# Nanobody substitutions against a Rhodobacterales antibiotic biosynthesis monooxygenase

The target is an antibiotic biosynthesis monooxygenase from Rhodobacterales.

Target sequence: MFARITHYKMKEDSIAAATTLLEELKPQIMAMPGVVHFINAMDETGAGYVVSVVDSKETSDANNETVQAMWGQFAGFLEQPPTPEGFDVIADWHN

Starting nanobody, numbered sequentially along the chain: QVQLQESGGGLVQAGGSLRLSCAASGNIVSKTDMGWYRQAPGKEREFVAAIYVNGALLYADSVKGRFTISRDNAKNTVYLQMNSLKPEDTAVYYCASPLGRYWGQGTQVTVSS

Predicted structure:
């Protein structure tokens, strides 16, 4: 499994609109090939991150174009482009 | 392996203009967000402008109305038109795709007062 952690900063006055757009995109996000987990966490200032876990790095790379197009829909809400990092998953534990 | 190469930097008087170009060695300009970043001596690298895959544009507040990012997908090239240049714009300018993790080597822009 491969994880992408993407840090972002939304403009504070855009948080409500950005959250609405995220809800509208849920079907497209959950339809992306190989998605195991999707977590989006944000504080009251609009600083946040997405954790996306997919079945392989190859799947993550193949999804890149779709993911970047989705981030483009948030461009008016962002202070700057998101900052992604990629990691191999070494443990994935659930209750 | 994709490489990004910036060009068009140089010395210019305050109030002048420059156009930077970023040529990609692979067919990536239509497939990833592209952007310009800059780093002045003793400062951290900062965001300047971006163009997303869907064509959306984003500018740092310090350059809005003065700088314009554009792309030519057929030439696999991204541009930064810099107008009304100020001494504070002096920096090494980098072409990049942070989501795609491609970075150029940089081109120096020097704005004299």
């Amino acid at each position: 499994m491969f994880a992408r952690i993407t840090h972002y900063k939304m403009k504070e006055d855009s948080i409500a609109a950005a959250t609405t757009l995220l809800e509208e995109l849920k079907p497209q996000i959950m339809a992306m090939p190989g998605v195991v987990h999707f977590i989006n966490a944000m504080d009251e200032t609009g600083a946040g991150y997405v954790v996306s876990v997919v079945d392989s790095k190859e799947t993550s790379d193949a999804n890149n174009e779709t993911v970047q197009a989705m981030w483009g829909q948030f461009a008016g809400f962002l202070e700057q482009p998101p900052t992604p990092e990629g990691f191999d998953v070494i443990a994935d534990w659930h209750n | 392996q994709v490489q990004l190469q910036e060009s068009g930097g140089g010395l210019v008087q305050a109030g002048g203009s420059l156009r930077l170009s970023c040529a990609a060695s692979g067919n990536i300009v239509s497939k990833t967000d592209m952007g310009w970043y800059r780093q002045a001596p003793g400062k951290e690298r900062e965001f300047v402008a971006a163009i997303y895959v869907n064509g959306a544009l984003l500018y740092a507040d310090s350059v809005k109305g003065r700088f314009t990012i554009s792309r030519d997908n057929a030439k696999n090239t991204v541009y930064l038109q810099m107008n009304s240049l100020k001494p504070e714009d002096t920096a090494v300018y980098y072409c990049a795709s942070p989501l795609g993790r491609y970075w150029g080597q940089g081109t120096q822009v020097t704005v004299s007062s």

All structures and binding effects here are computed predictions, and none has been measured.

## Tyr52Ile

Let's talk about Tyr52Ile. In the starting design, our first baseline, this CDR2 tyrosine rests against the target's helical Trp71, Gly72 and Ala75. The substitution is predicted to hurt binding. No reliable pose emerges, but a broad ring probably covers the small glycine and alanine better than a branched side chain can.

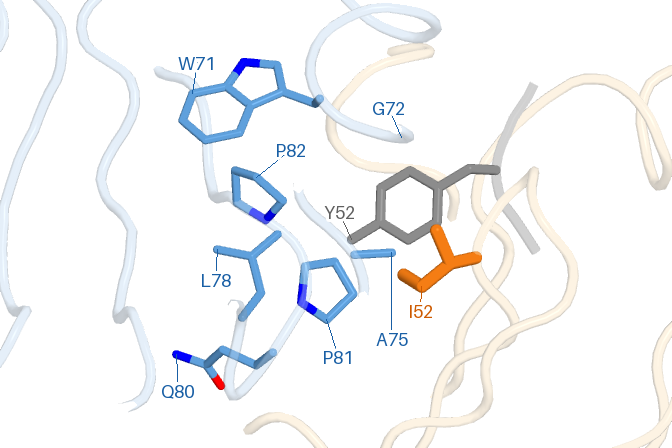
Tyr52Ile near target Trp71, Gly72 and Ala75, with the old side chain gray, the new one orange and target residues blue. Here and below, any dashes link polar atoms that lie close in one sampled model; the description keeps to bonds found in a majority of the models.

## Leu58Lys

Leu58, in CDR2, lies against the target's loop residues Leu78, Gln80 and Pro81. The predicted outcome of Leu58Lys is a large loss of binding. The model cannot place this variant with confidence, so I can only suggest that a long, charged side chain suits this surface poorly.

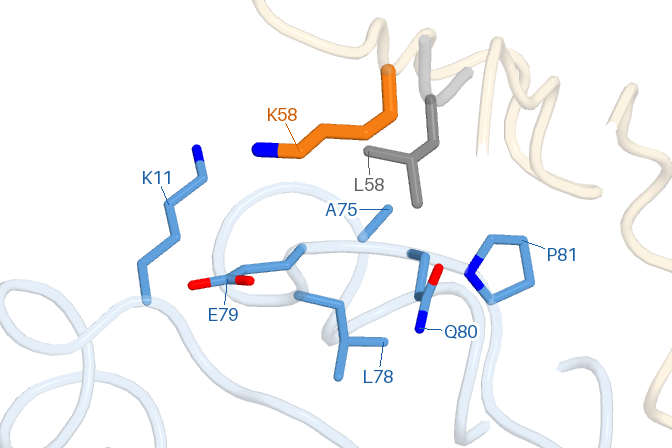
Leu58Lys near target Lys11, Leu78, Gln80 and Pro81.

## Pro98Asp and Leu99Phe

In CDR3, Pro98 only grazes target Pro82 and Pro84, while Leu99 sits against Gln68 and Pro84. Pro98Asp with Leu99Phe: a better predicted binder, and the new baseline.

Asp98 hydrogen-bonds to target Asn64 and Gln68, and Phe99 adds Trp71 and Pro82 to the leucine's contacts, although the binder's Thr32 loses its hydrogen bond to Gln68. A carboxylate suits amide partners, and an aromatic ring suits tryptophan and proline, so either substitution could be contributing.

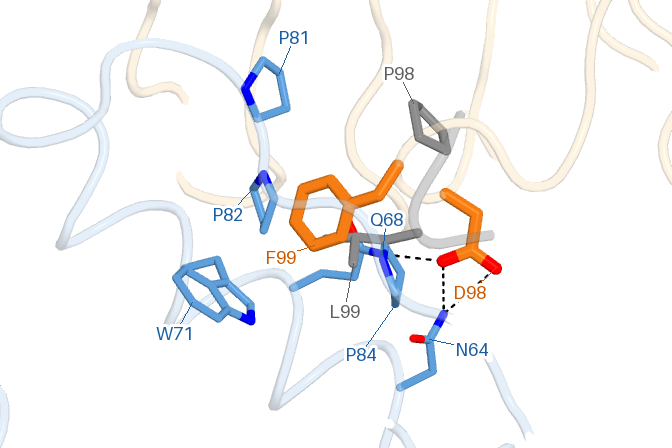
Pro98Asp and Leu99Phe with target Asn64, Gln68, Trp71, Pro82 and Pro84.

## Leu57Val and Arg101Gly

Leu57 in CDR2 just brushes target Ala75, and Arg101 in CDR3 hardly reaches target Asp61. The calculations indicate that this pair is roughly neutral toward complex formation, so the baseline stays. Val57 remains marginal and Gly101 makes no lasting contact. There was probably little to lose at either site.

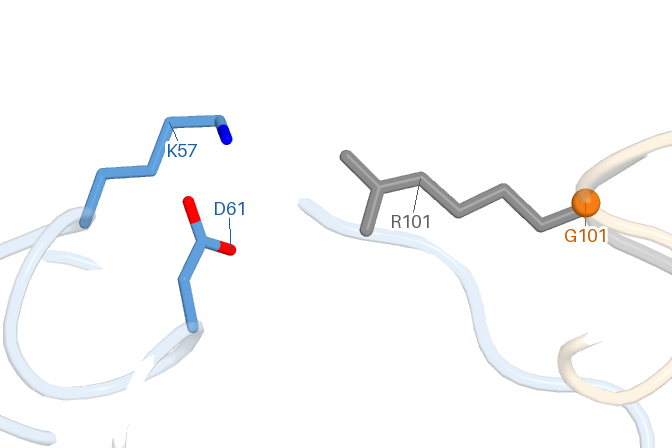
Arg101Gly near target Lys57 and Asp61.

## Leu57Arg

Here Leu57Arg is examined, again replacing the leucine that skims target Ala75. Predicted binding is essentially unaffected. The arginine finds no steady partner and presumably points into solvent.

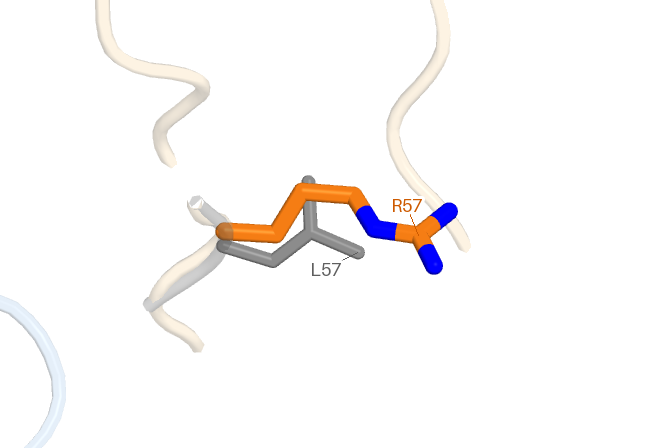
Leu57Arg, with no target residue close enough to be drawn.

## Asp98His

Let's talk about Asp98His, which removes the carboxylate bonded to target Asn64 and Gln68. It is expected to hurt binding. Histidine only brushes those residues, and new hydrogen bonds from the binder's Thr32 and Asp33 to Gln68 apparently fail to compensate. This suggests that the aspartate's own bonds matter.

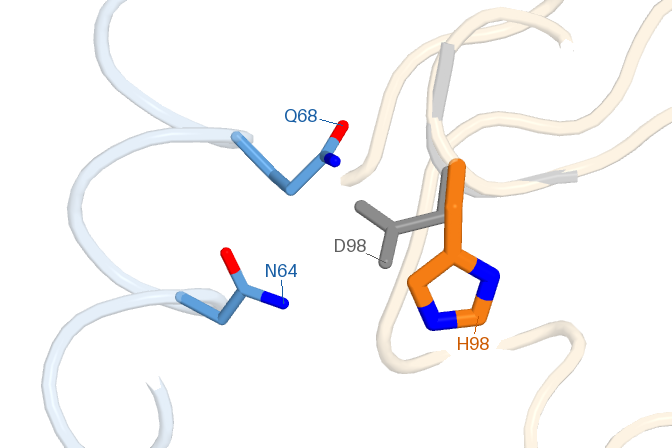
Asp98His with target Asn64 and Gln68.

## Ala56Thr

Ala56, in CDR2, makes only faint contact with target Gly72 and Ala75. The computed outcome of Ala56Thr is a loss of binding. Threonine does press against Ala75, but the binder's Val53 loses contact with Gln68, and its Leu58 with Leu78. The extra bulk may nudge CDR2 out of place.

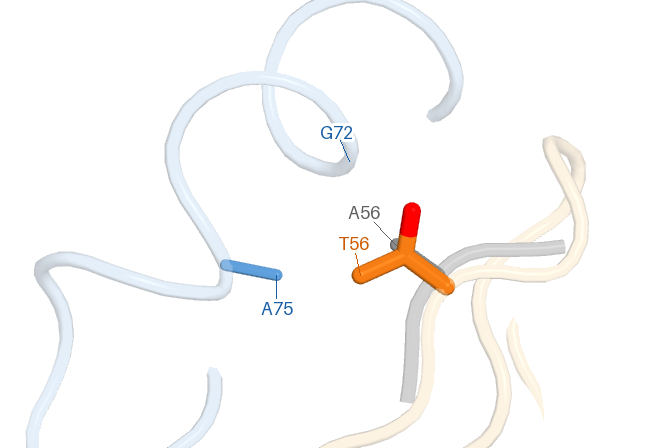
Ala56Thr with target Gly72 and Ala75.

## Ser30Arg

Ser30, in CDR1, sits at the limit of contact with target Glu65. Ser30Arg: about the same predicted binding. Despite the complementary charge, arginine stays just as peripheral and forms no salt bridge, which probably explains the result.

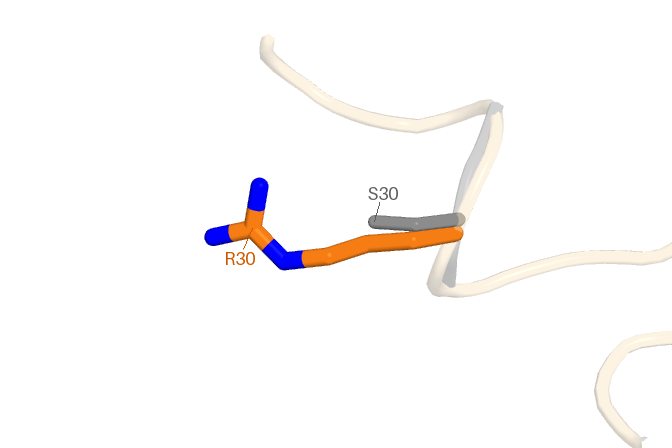
Ser30Arg, with no target residue near enough to appear.

## Val53Leu

Val53, in CDR2, rests on the target helix at Gln68 and Ala69. The calculations put Val53Leu close to neutral for complex formation. Leucine keeps Ala69 and trades Gln68 for Glu65, apparently an even exchange.

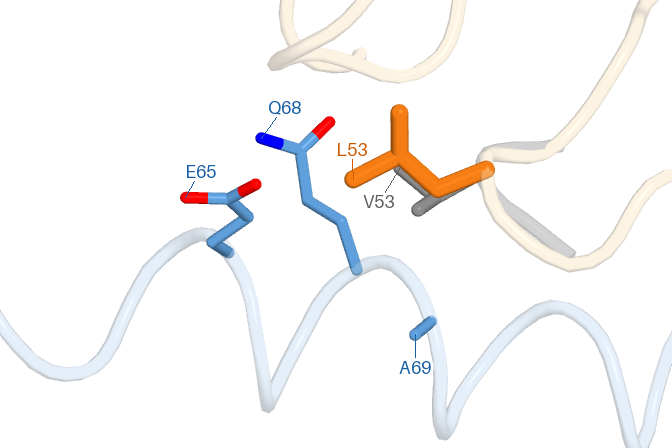
Val53Leu with target Glu65, Gln68 and Ala69.

## Leu57Phe

Here Leu57Phe is examined, at the position that skims target Ala75. Modelled binding is largely unaffected, and the ring gets no more involved than leucine. With branched, charged and aromatic replacements all tolerated, this position seems to lie outside the working interface.

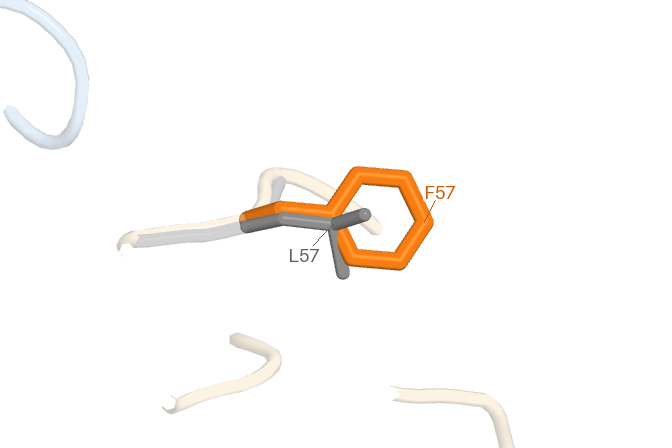
Leu57Phe, with no target residue within drawing range.

## Asp33Val

Let's talk about Asp33Val. This CDR1 residue hydrogen-bonds to target Gln68 through its backbone. The substitution is predicted to help binding, and it joins the baseline.

Valine keeps the same backbone bond, so the contacts don't explain the gain. One possibility is that it avoids the cost of stripping water from a carboxylate with no charged partner.

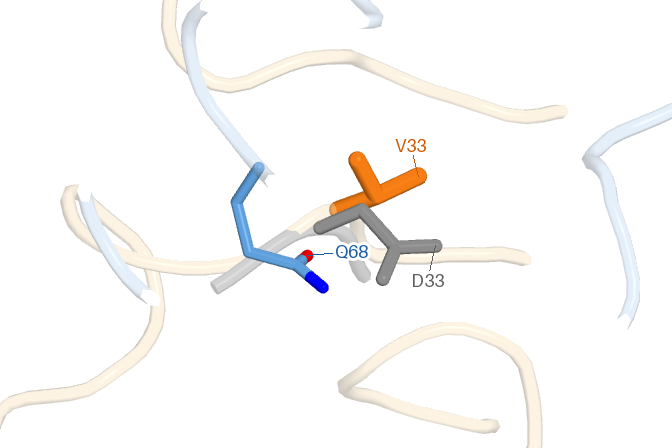
Asp33Val with target Gln68.

## Val53Phe and Asn54Leu

In CDR2, Val53 lies on target Gln68 and Ala69, while Asn54 sits against Gly72 and hydrogen-bonds to its backbone. The predicted outcome of this pair is a large loss of binding, with no dependable pose. Phenylalanine may crowd the helix, and leucine's side chain cannot hydrogen-bond, but their effects can't be separated.

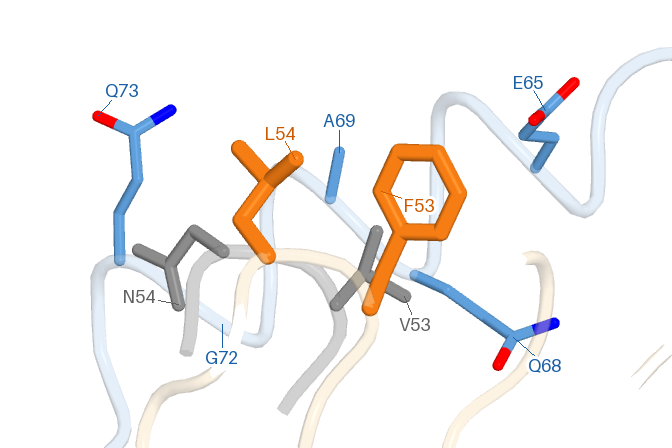
Val53Phe and Asn54Leu near target Gln68, Ala69 and Gly72.

## Leu58Lys on the current baseline

Leu58 now lies along the target loop from Leu78 to Pro81. Leu58Lys in this background: a worse predicted binder.

This time there is a pose to inspect. Lysine hydrogen-bonds to the backbone of target Leu78 and touches Glu79, but it gives up Gln80 and Pro81 and comes close to target Lys11. Repulsion between the two lysines could account for both results with this substitution.

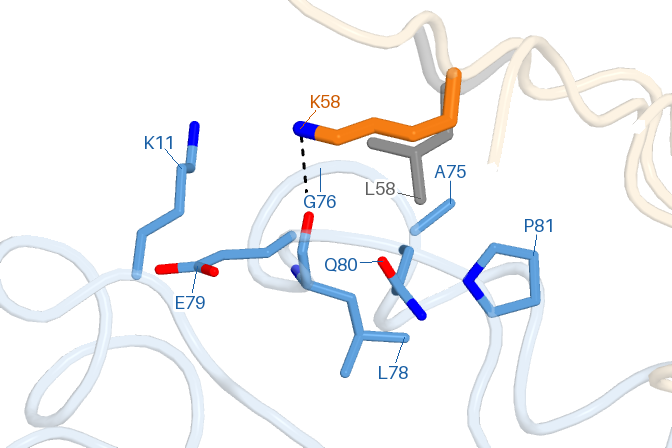
Leu58Lys with target Lys11, Leu78, Glu79, Gln80 and Pro81.

## Ala56Val

Ala56 still only grazes target Gly72 and Ala75. The calculations indicate that Ala56Val disfavors complex formation. Like threonine, valine makes firmer contact with Ala75. Since one is polar and the other is not, their shared branched shape is the likelier problem.

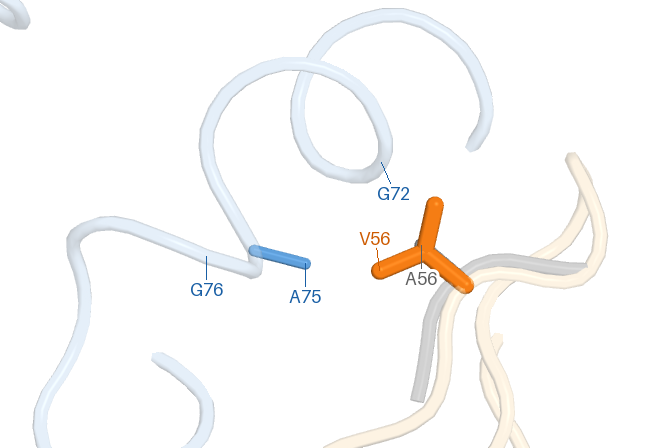
Ala56Val with target Gly72, Ala75 and Gly76.

## Thr32Pro

Here Thr32Pro is examined, at a CDR1 position now only lightly touching target Gln68. Predicted binding is sharply diminished.

Proline stays marginal. The binder's Val33 and Asp98 gain packing against Gln68, but its Lys31 comes away from Glu65. Proline restricts the backbone and has no amide hydrogen, so it may distort CDR1.

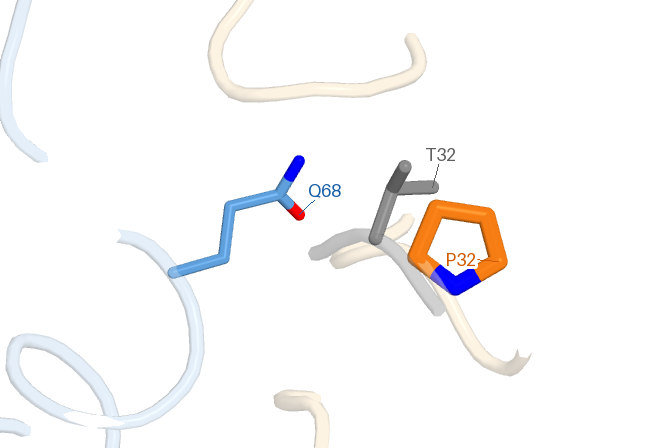
Thr32Pro with target Gln68.

## Tyr52Val

Let's talk about Tyr52Val, which removes the ring lying over target Trp71, Gly72 and Ala75. It is predicted to hurt binding badly.

Valine keeps Gly72 and Ala75 but no longer reaches Trp71, and the binder's Asn54 stops packing against Gly72. New contacts from the binder's Ala50 to Pro81 and Leu58 to Ala75 don't make up for it. As with isoleucine, the side chain seems too small to replace the ring.

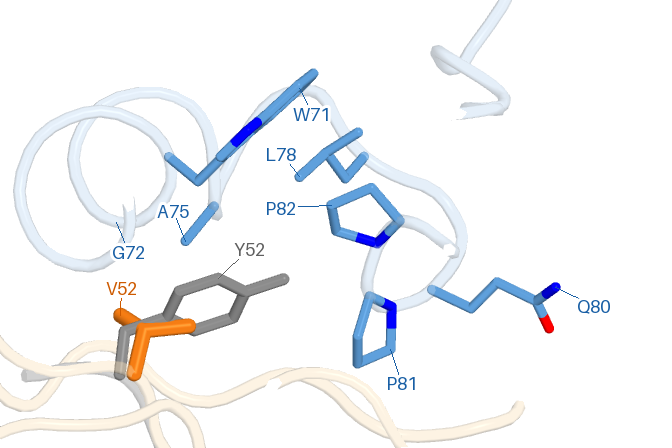
Tyr52Val with target Trp71, Gly72, Ala75 and Pro81.

## Leu58Asn

Leu58 contacts target Leu78, Glu79, Gln80 and Pro81. The predicted outcome of Leu58Asn is a large improvement in binding, and this becomes the baseline.

Asparagine gives up that packing and hydrogen-bonds to the backbone of target Ala75. Meanwhile the binder's Val33 and Ala50 gain contact with Pro81, and Tyr52 reaches Leu78. A short, neutral amide may let the surfaces settle closer together, supplying a hydrogen bond without lysine's length or charge.

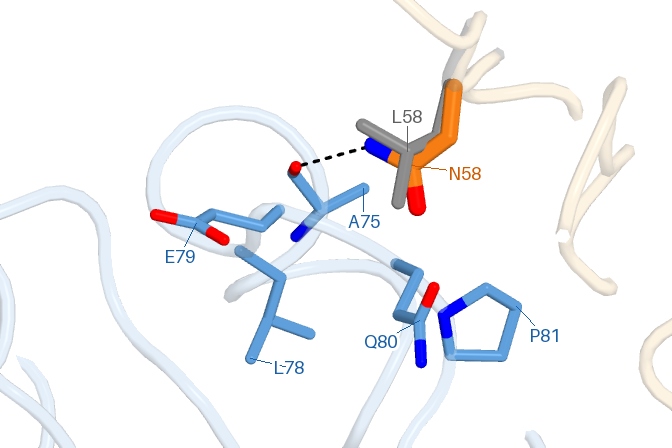
Leu58Asn with target Ala75 and the loop from Leu78 to Pro81.

## Tyr52Trp and Val53Ser

Tyr52 now touches target Trp71, Gly72, Ala75, Leu78 and Pro81, with Val53 on Gln68 and Ala69. Tyr52Trp with Val53Ser: a far worse predicted binder.

Tryptophan keeps the tyrosine's contacts and adds Pro82, but serine scarcely reaches the helix, and the binder's Phe99 loses Pro81. The larger ring may displace Phe99, the serine may leave a gap, or both.

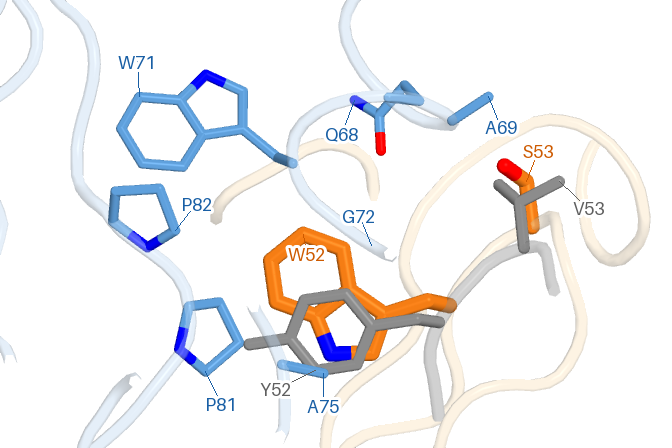
Tyr52Trp and Val53Ser with target Gln68, Ala69, Trp71, Pro81 and Pro82.

## Asn54His

Asn54 packs against target Gly72 and hydrogen-bonds to its backbone. The calculations indicate that Asn54His is about neutral toward complex formation, so the baseline keeps asparagine.

Histidine shifts to target Ala69. The binder's Asn58 gains a hydrogen bond to the Leu78 backbone, while Tyr52 loses contact with that residue. These changes seem to cancel, so the Gly72 bond looks replaceable.

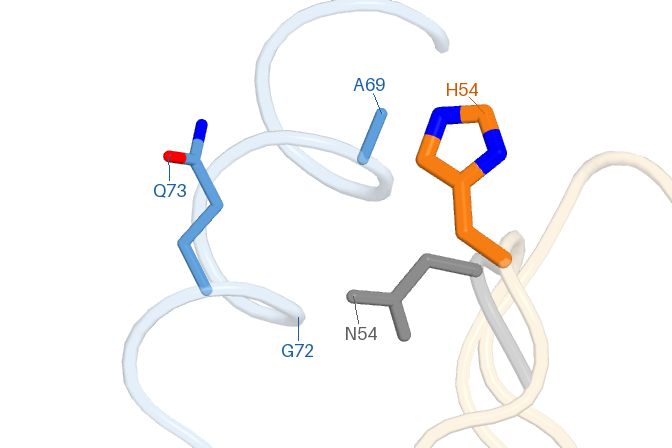
Asn54His with target Ala69, Gly72 and Gln73.

## The final design

The best design carries Asp33Val, Leu58Asn, Pro98Asp and Leu99Phe. It is predicted to bind far better than the starting nanobody, with a confidently modelled interface.

Final sequence: QVQLQESGGGLVQAGGSLRLSCAASGNIVSKTVMGWYRQAPGKEREFVAAIYVNGALNYADSVKGRFTISRDNAKNTVYLQMNSLKPEDTAVYYCASDFGRYWGQGTQVTVSS

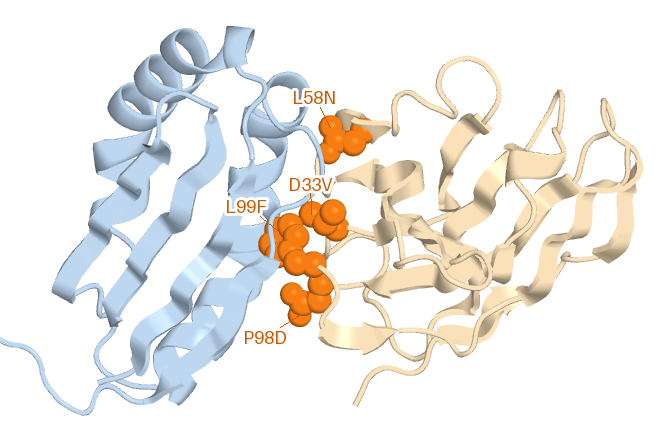
The final complex, with the target pale blue, the binder pale orange and the side chains that differ from the start as orange spheres.

## What this target wants from a binder

The predictions favor covering the target's helical surface from Asn64 to Ala75 and the following stretch through Pro84. The binder's Tyr52 and Phe99 supply aromatic packing around target Trp71 and Pro81, although Phe99 was never tested alone. Val33, Ala50 and framework Phe47 also meet Pro81. At binder position 53, a medium aliphatic residue, valine or leucine, suits the helix.

Among polar contacts, the models favor short side chains: Asp98 for target Asn64 and Gln68, and Asn58 for the Ala75 backbone. Position 33 bonds to Gln68 through its backbone and does better as valine than aspartate. Lys31 forms a salt bridge with target Glu65, though its importance is untested. Binder position 54 accepts asparagine or histidine, and positions 30, 57 and 101 tolerate the replacements tried.

The predictions argue against aliphatic replacements for Tyr52, branched residues at 56, proline at 32, histidine at 98 and lysine at 58, near target Lys11. They also disfavor the pairs Val53Phe with Asn54Leu and Tyr52Trp with Val53Ser. Extra contact at one position is no guarantee of better predicted binding, so check what happens to its neighbors too.